An aspartate on one helix of the target, a ribbon-helix-helix domain-containing protein from Sneathiella, marks this site: in the starting model, a stretch of the nanobody's CDR2 backbone hydrogen-bonds to it. Every structure and binding effect described here, however plausible, is computed rather than measured.

Target sequence: MTQLSQTLVNRNISVIDPVSGQTHRTSIRLEEIEWAALRDICARENMSINEFCCKADRDERRREHSRTSRIRSAILDHYLNQNRKLDS

Starting nanobody: EVQLLESGGGEVQPGGSLRLSCAASGFTFSRYVMSWYRQAPGKQREWVSYIFMFGAKVYAESVKGRFTISRDNAKNTLYLQMSSLRAEDTAVYYCAKSPGLDILLPRSPSRFVWGQGTLVTVKP

In silico complex, binder last:
């Protein structure tokens, strides 16, 4: 049980439906470490979790993927892009 | 070369407090997730806490509310403030540098860099 911190955590977020423009609540389930990474990105970029998730949700390259998959991909993209900037 | 040097261990009564430090060198400290692990005699090394580059923190359930991880990026130092210590907290505590994105991947092999450890003994 050494990695219990990896337990899935549900949190409600607000997202904007791109067709209707309406805000609605939805539940996102990520591992605790993924939520921590998201919080840290948001602290670095001075943005809210809702703003980050909405941005990820609008990713047209992955429109056939689940919302959770798009959010996870955005987290990884952030760290990959961060490493490129720091290496330059 | 990457070096991690823990200090601050010692003997303490139950309910007591200790502050562990880890001096880091050989890498850009502020760019990495840092962590604490511990290993009790005869047990596998277990995770205690992570701290991300901009201060997001994660704790093992067994230490939540009692331990606080922190970092000082200007001093290249990682800290663990331990309070309400219990006998089961007795272990060698290790500072660790993460290998990067592997911390986000499920159960992939990790190439953490480890310090030498500092012993914390909580008397029964």
């Amino acid at each position: 049980m050494t990695q219990l911190s990896q337990t899935l955590v549900n949190r409600n977020i607000s997202v904007i439906d791109p067709v209707s423009g309406q805000t609605h609540r939805t539940s996102i389930r990520l591992e605790e470490i993924e939520w921590a990474a998201l919080r840290d990105i948001c602290a670095r970029e001075n943005m809210s979790i809702n703003e980050f998730c909405c941005k990820a949700d609008r990713d047209e390259r992955r429109r056939e993927h689940s919302r959770t998959s798009r959010i996870r991909s955005a987290i990884l993209d952030h760290y990959l892009n961060q490493n490129r900037k720091l290496d330059s | 070369e990457v070096q991690l040097l823990e200090s601050g261990g010692g003997e303490v009564q139950p309910g007591g407090s200790l502050r562990l430090s880890c001096a880091a060198s050989g890498f850009t400290f502020s760019r990495y997730v840092m962590s604490w692990y511990r290993q009790a005699p005869g047990k596998q090394r277990e995770w205690v806490s992570y701290i991300f580059m901009f201060g997001a923190k994660v704790y093992a359930e067994s230490v939540k509310g009692r331990f606080t991880i922190s970092r000082d990026n200007a001093k290249n130092t990682l800290y663990l403030q331990m309070s309400s210590l219990r006998a089961e907290d007795t272990a060698v505590y290790y500072c660790a540098k993460s290998p990067g994105l592997d911390i986000l991947l499920p159960r992939s092999p990790s190439r953490f860099v480890w310090g030498q450890g500092t012993l914390v003994t909580v008397k029964p």

Residues are numbered sequentially along each chain, not by an antibody scheme, which makes that aspartate Asp40. The binder's CDR3 initially rests on target Ile33, Leu76, Tyr79 and Leu80, while its CDR1 reaches target Leu86. Each candidate is made from, and compared with, the template, meaning the best nanobody so far.

What happens when Phe52 in CDR2 is mutated to Leu?

Prediction: The mutation is predicted to destabilize the complex severely. The phenylalanine ring lies against target Ile33, Ala36, Ala37 and Asp40, whereas the leucine candidate cannot be placed reliably. In this template, the smaller side chain may cover that helix face too poorly.

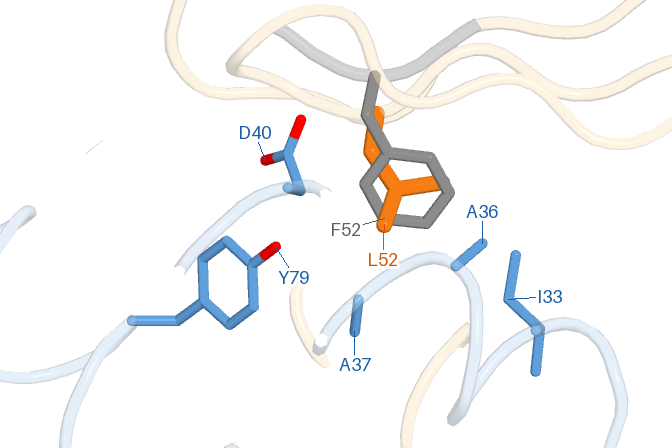
Phe52 to Leu, with the old side chain gray, the new one orange, and target Ile33, Ala36, Ala37 and Asp40 blue. Throughout, dashed lines are the polar contacts of just the one model drawn; the text counts only contacts that most of the models share.

Does Arg31 to Leu, in CDR1, alter binding?

Prediction: Predicted affinity is essentially unchanged. Arginine touches target Leu86 and hydrogen-bonds to its backbone. Leucine keeps only the packing, so the hydrogen bond appears dispensable.

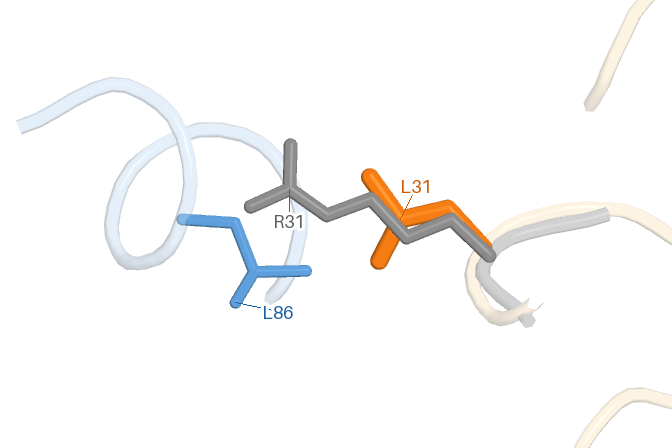
Arg31 to Leu beside target Leu86.

What follows from combining Arg31 to Asn, Phe52 to Leu, Met53 to Leu and Phe54 to Gly?

Prediction: This candidate is predicted to bind far worse and has no dependable pose. The original side chains at binder positions 52 to 54 cover target residues including Ile33, Asp40, Arg44 and Tyr79. Changing them together probably removes too much packing, and glycine may loosen the loop.

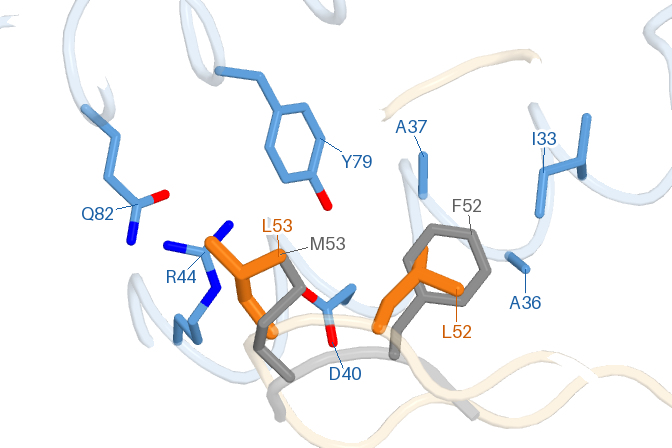
Phe52 to Leu and Met53 to Leu near target Ile33, Asp40 and Tyr79.

How about Arg31 to Asn and Phe52 to Leu with Phe54 to Met and Pro106 to Lys?

Prediction: Predicted affinity rises, and this becomes the template. In CDR3, Lys106 forms a salt bridge with target Glu31, where proline had no lasting contact. Met54 keeps the contacts with target Asp40 and Arg44 and adds Ala43. Leu52 holds target Ala36, Ala37 and Asp40 but not Ile33, and Asn31 still meets Leu86.

The gains seem to outweigh the losses, which include the backbone hydrogen bond from binder Lys57 to target Arg39. No single mutation can be credited, but leucine at 52 is evidently acceptable in this setting.

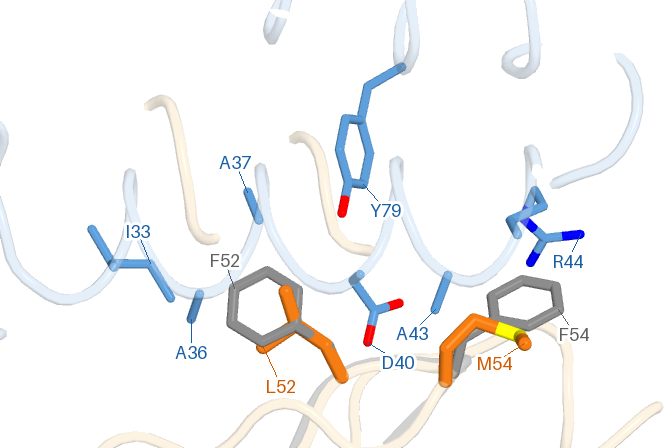
Phe52 to Leu and Phe54 to Met along target Ala36, Ala37, Asp40, Ala43 and Arg44.

What is the joint effect of Asn31 to Arg, Tyr32 to Asn, Met53 to Leu and Arg111 to Ala?

Prediction: The predicted effect is negative. Binder position 32 loses its hydrogen bond to the backbone of target Asp87, and position 53 gives up both its backbone bond to Asp40 and its packing against Tyr79. The nanobody shifts, so that its Leu101 trades target Leu80 for Ala37 and Tyr79. Any of these changes could contribute.

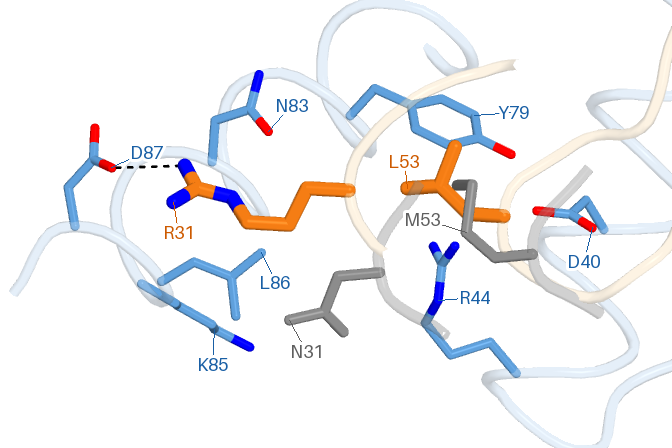
Met53 to Leu and Asn31 to Arg with target Asp40, Arg44, Tyr79 and Leu86.

Does Arg111 to Gln, in CDR3, matter on its own?

Prediction: It is computed to be unfavorable. Neither side chain touches the target consistently, so the contacts do not explain the result.

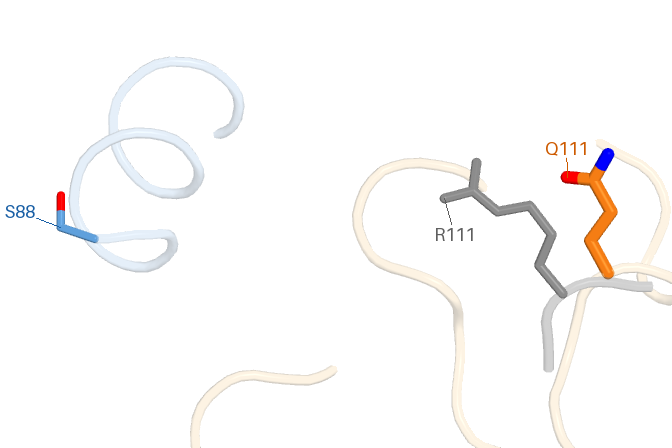
Arg111 to Gln, shown with target Ser88.

What does Pro99 to Asp do in the same loop?

Prediction: It is predicted to stabilize the complex and is carried forward. Proline has no persistent contact, and aspartate only grazes target Asn83. That is little to explain a gain, although removing proline's backbone constraint might let CDR3 settle differently.

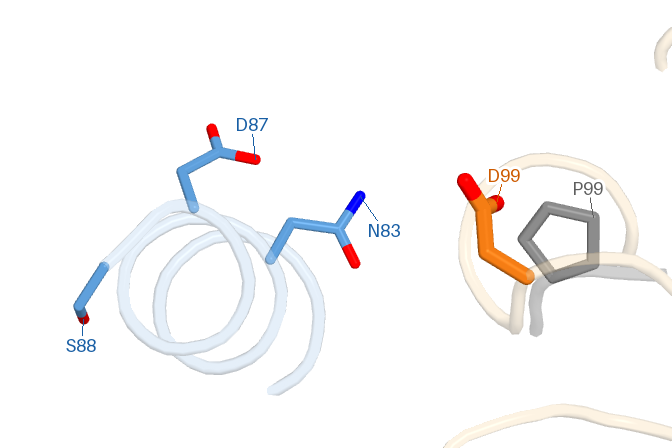
Pro99 to Asp with target Asn83, Asp87 and Ser88.

How does the complex respond to Met53 to Trp in CDR2?

Prediction: Predicted affinity falls sharply. Tryptophan retains the backbone bond to target Asp40 and the contact with Tyr79, and also reaches Arg44, His78 and Gln82. The contacts alone do not explain the drop; perhaps the rigid ring fits only with strain where flexible methionine adapts.

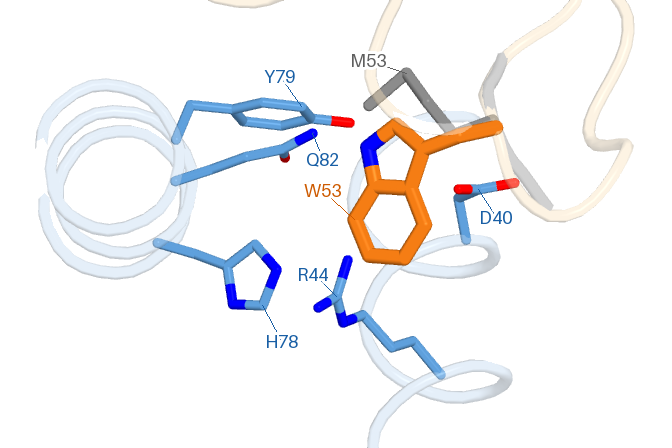
Met53 to Trp among target Asp40, Arg44, His78, Tyr79 and Gln82.

What if Ala56 to Asn, Leu101 to Trp, Leu104 to Lys and Pro109 to Asp are made together?

Prediction: The set is computed to be strongly unfavorable, leaving the binding mode uncertain. In the template, Leu104 nestles among target Glu34, Ala37, Ile75, Leu76 and Tyr79, and Leu101 meets Leu80. Burying a lysine in that mostly nonpolar patch is a likely cost, though the other mutations may share the blame.

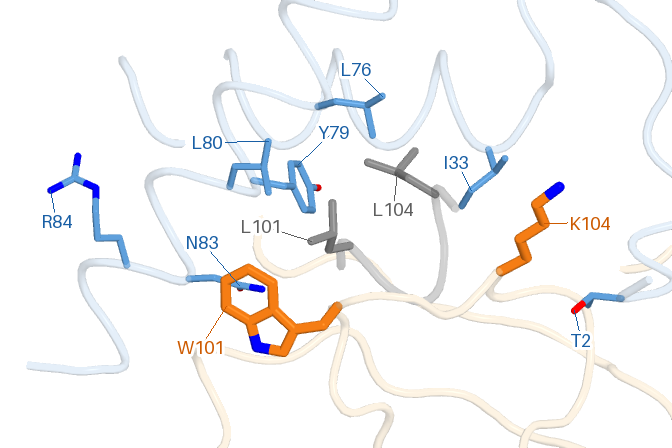
Leu104 to Lys and Leu101 to Trp, laid onto the template's pose, near target Ile33, Leu76, Tyr79 and Leu80.

How does a candidate with Tyr32 to Ser, Met53 to Leu, Met54 to Gly and Val58 to Ile fare?

Prediction: It is predicted to bind worse. Leu53 meets target Arg44 in place of Asp40 and Tyr79. Gly54 keeps the backbone bond but has no side chain to lay over target Asp40, Ala43 and Arg44. Ile58 touches target Glu32 and Ile33 just as valine does, and binder position 32 has no steady partner either way, so suspicion falls on the lost methionines.

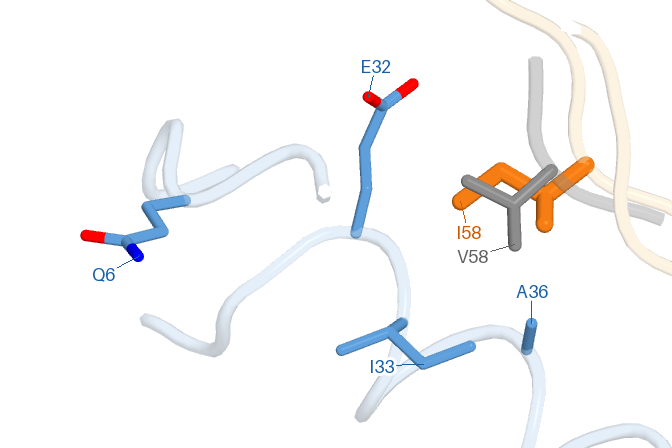
Val58 to Ile beside target Glu32, Ile33 and Ala36.

What comes of Gly55 to Ala in CDR2?

Prediction: The predicted effect is neutral. The hydrogen bond to target Asp40 comes from the backbone and survives, suggesting that there is room for a methyl group.

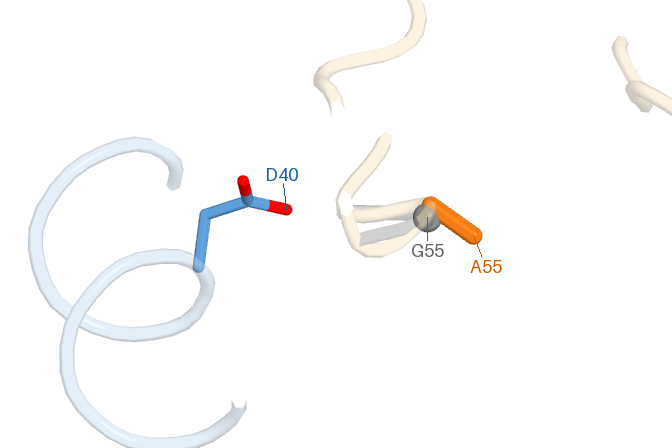
Gly55 to Ala next to target Asp40.

And Gly100 to Ile in CDR3?

Prediction: The predicted effect is positive, and Ile100 joins the template. Glycine scarcely reaches target Tyr79, while isoleucine packs against it. Nonpolar surface on that aromatic residue plausibly outweighs the packing lost between binder Asn31 and target Leu86, and between binder Leu104 and target Ile75.

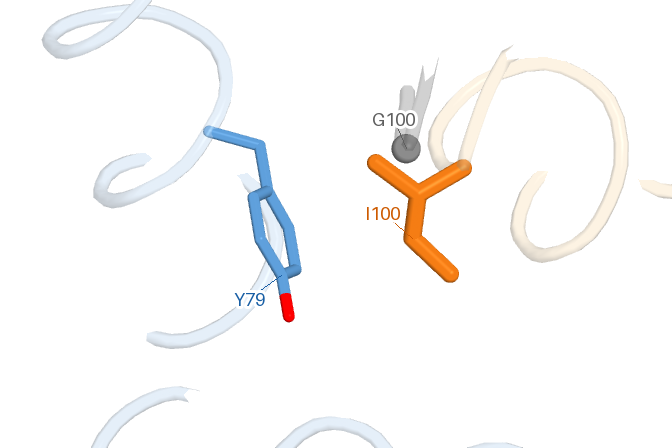
Gly100 to Ile next to target Tyr79.

How does Ala56 to Tyr, in CDR2, compare?

Prediction: This candidate is predicted to bind about equally well. Tyrosine leans on target Arg39 and Asp40 instead of Ala36 and Asp40, and binder positions 55 and 56 lose their backbone bonds to Asp40. New packing may offset the missing bonds.

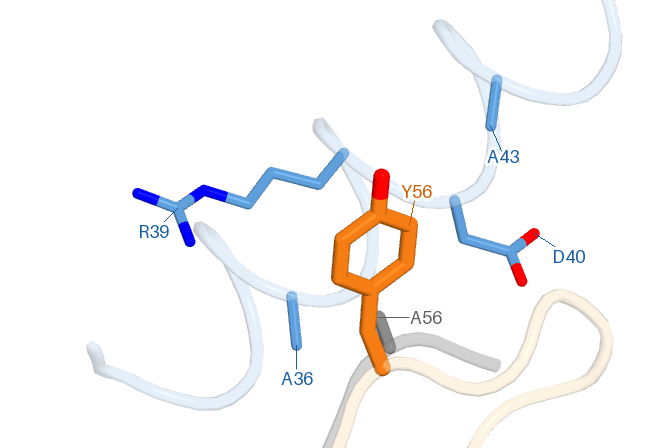
Ala56 to Tyr with target Ala36, Arg39, Asp40 and Ala43.

What is the result of Leu52 to Tyr?

Prediction: Predicted affinity holds level. Tyrosine keeps leucine's contacts with target Ala36, Ala37 and Asp40 and adds a hydrogen bond to the backbone of Ile33. Binder Ile103 meanwhile loses contact with Ile33, which may cancel any benefit.

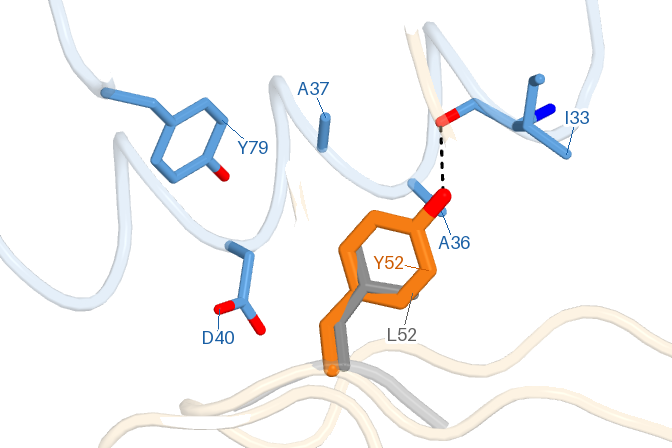
Leu52 to Tyr against target Ile33, Ala36, Ala37 and Asp40.

Does Ala56 to Ile make a difference?

Prediction: It is computed to be neutral. Isoleucine adds target Arg39 to alanine's packing partners, but the backbone bonds from binder positions 55 and 56 to Asp40 disappear, as does the contact of binder Val58 with target Ile33. As with tyrosine, bulk seems to exchange hydrogen bonding for packing.

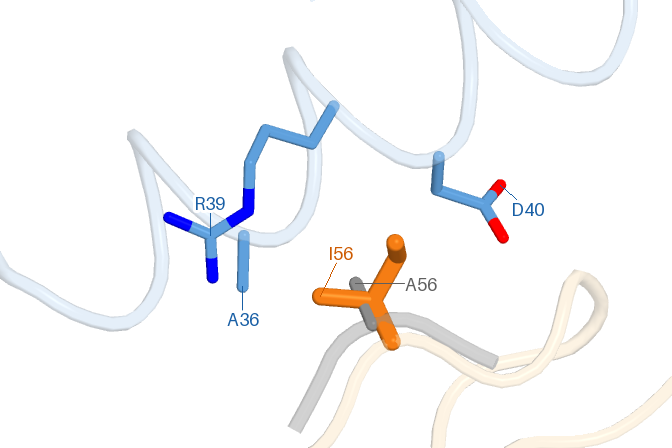
Ala56 to Ile with target Ala36, Arg39 and Asp40.

What do Asn31 to Arg, Ser98 to Ala, Asp99 to Asn and Arg111 to Leu do together?

Prediction: They are predicted neither to stabilize nor to destabilize the complex. Arg31 rests more fully on target Leu86, Asn99 brushes Asn83, and binder Val58 lets go of target Glu32. Binder positions 98 and 111 still lack steady contacts. These look like peripheral changes, although opposing effects could be hidden.

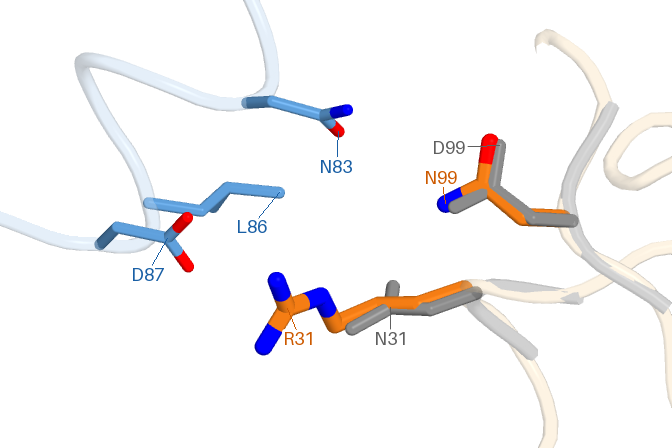
Asn31 to Arg and Asp99 to Asn near target Asn83, Leu86 and Asp87.

What about Leu52 to Gly, Gly55 to Ala, Val58 to Ile and Leu104 to His?

Prediction: The predicted effect is strongly negative, and no trustworthy pose emerges. Glycine removes the side chain covering target Ala36, Ala37 and Asp40, while histidine puts a polar ring where leucine met target Glu34, Ala37, Leu76 and Tyr79. These are the likelier causes, since Ala55 is neutral alone and Ile58 keeps its contacts in an earlier candidate.

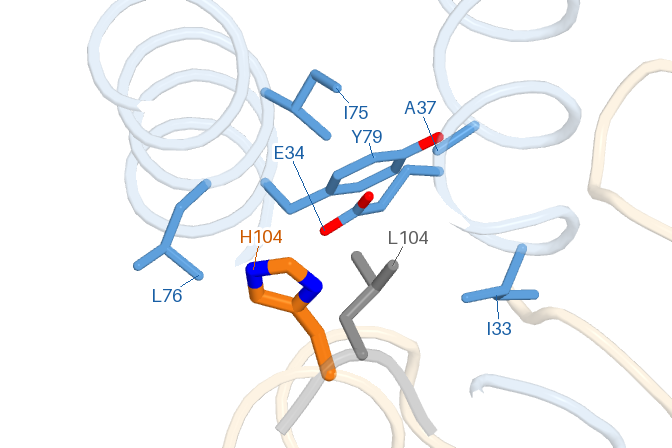
Leu104 to His among target Glu34, Ala37, Leu76 and Tyr79.

How does Met54 to Val affect binding?

Prediction: Predicted affinity hardly moves. Valine misses target Ala43 but preserves the backbone bond to Asp40 and the packing against Asp40 and Arg44, so a shorter nonpolar side chain appears sufficient. Elsewhere, binder Asn31 regains target Leu86 and binder Leu104 loses target Ala37.

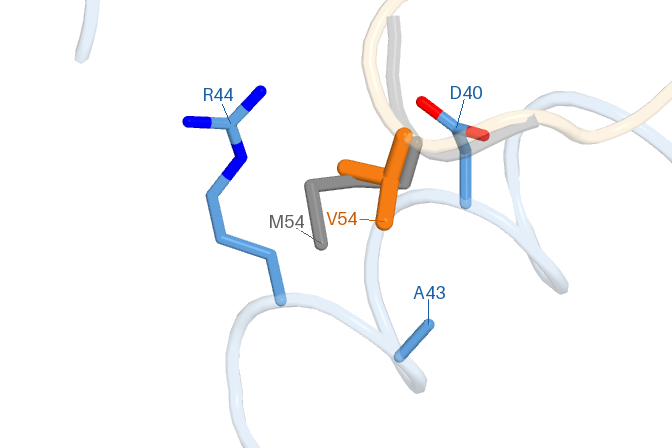
Met54 to Val beside target Asp40, Ala43 and Arg44.

What results from Met53 to Ala, Met54 to Asn, Gly55 to Tyr and Pro109 to His?

Prediction: The combination is predicted to destabilize the complex. Binder positions 53, 55 and 56 lose their backbone bonds to target Asp40, Ala53 falls short of Tyr79, and Asn54 leaves Ala43 and Arg44. In CDR3, His109 touches target Met1 and hydrogen-bonds to Gln3, apparently too little to make up for the disturbed CDR2.

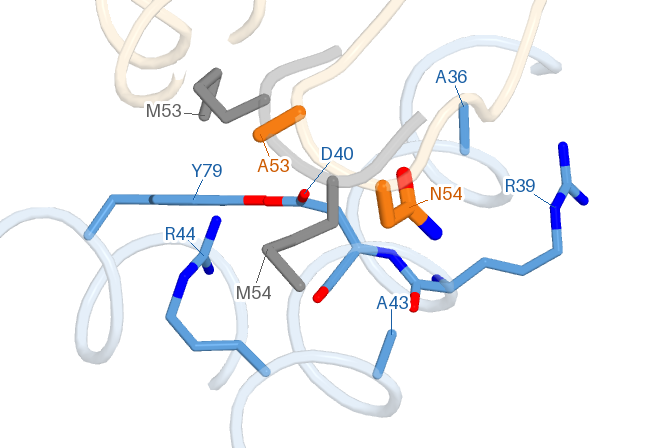
Met54 to Asn and Met53 to Ala with target Asp40, Ala43, Arg44 and Tyr79.

The best design overall is the template that gained Ile100, and it is predicted to bind far better than the start. It carries Arg31 to Asn, Phe52 to Leu, Phe54 to Met, Pro99 to Asp, Gly100 to Ile and Pro106 to Lys, and its interface is modelled with confidence.

Final sequence: EVQLLESGGGEVQPGGSLRLSCAASGFTFSNYVMSWYRQAPGKQREWVSYILMMGAKVYAESVKGRFTISRDNAKNTLYLQMSSLRAEDTAVYYCAKSDILDILLKRSPSRFVWGQGTLVTVKP

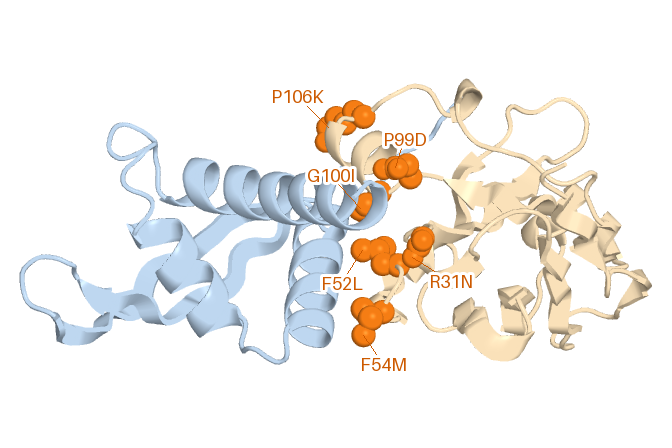
The whole final complex, with the target pale blue, the binder pale orange and the side chains that differ from the start as orange spheres.

Against this target, the predictions favor a CDR2 whose backbone at positions 53 to 56 hydrogen-bonds to target Asp40. Binder position 52 suits leucine or tyrosine in the final setting, although leucine does badly in the starting one. Position 53 favors methionine, 54 a nonpolar side chain such as methionine or valine, and 55 glycine or alanine. Position 56 accepts more bulk without benefit.

In CDR3, they favor aliphatic side chains at 100, 101 and 103 to 105, covering target Ile33, Leu76, Tyr79 and Leu80, and aspartate over proline at 99. Binder Lys106 and framework Lys64 pair with target Glu31 and Glu32 respectively, though neither is tested alone. The predictions argue against tryptophan at 53 and glutamine at 111. With less certainty, because the evidence comes from combined mutations, they also discourage glycine at 52 or 54 and a polar or charged residue at 104.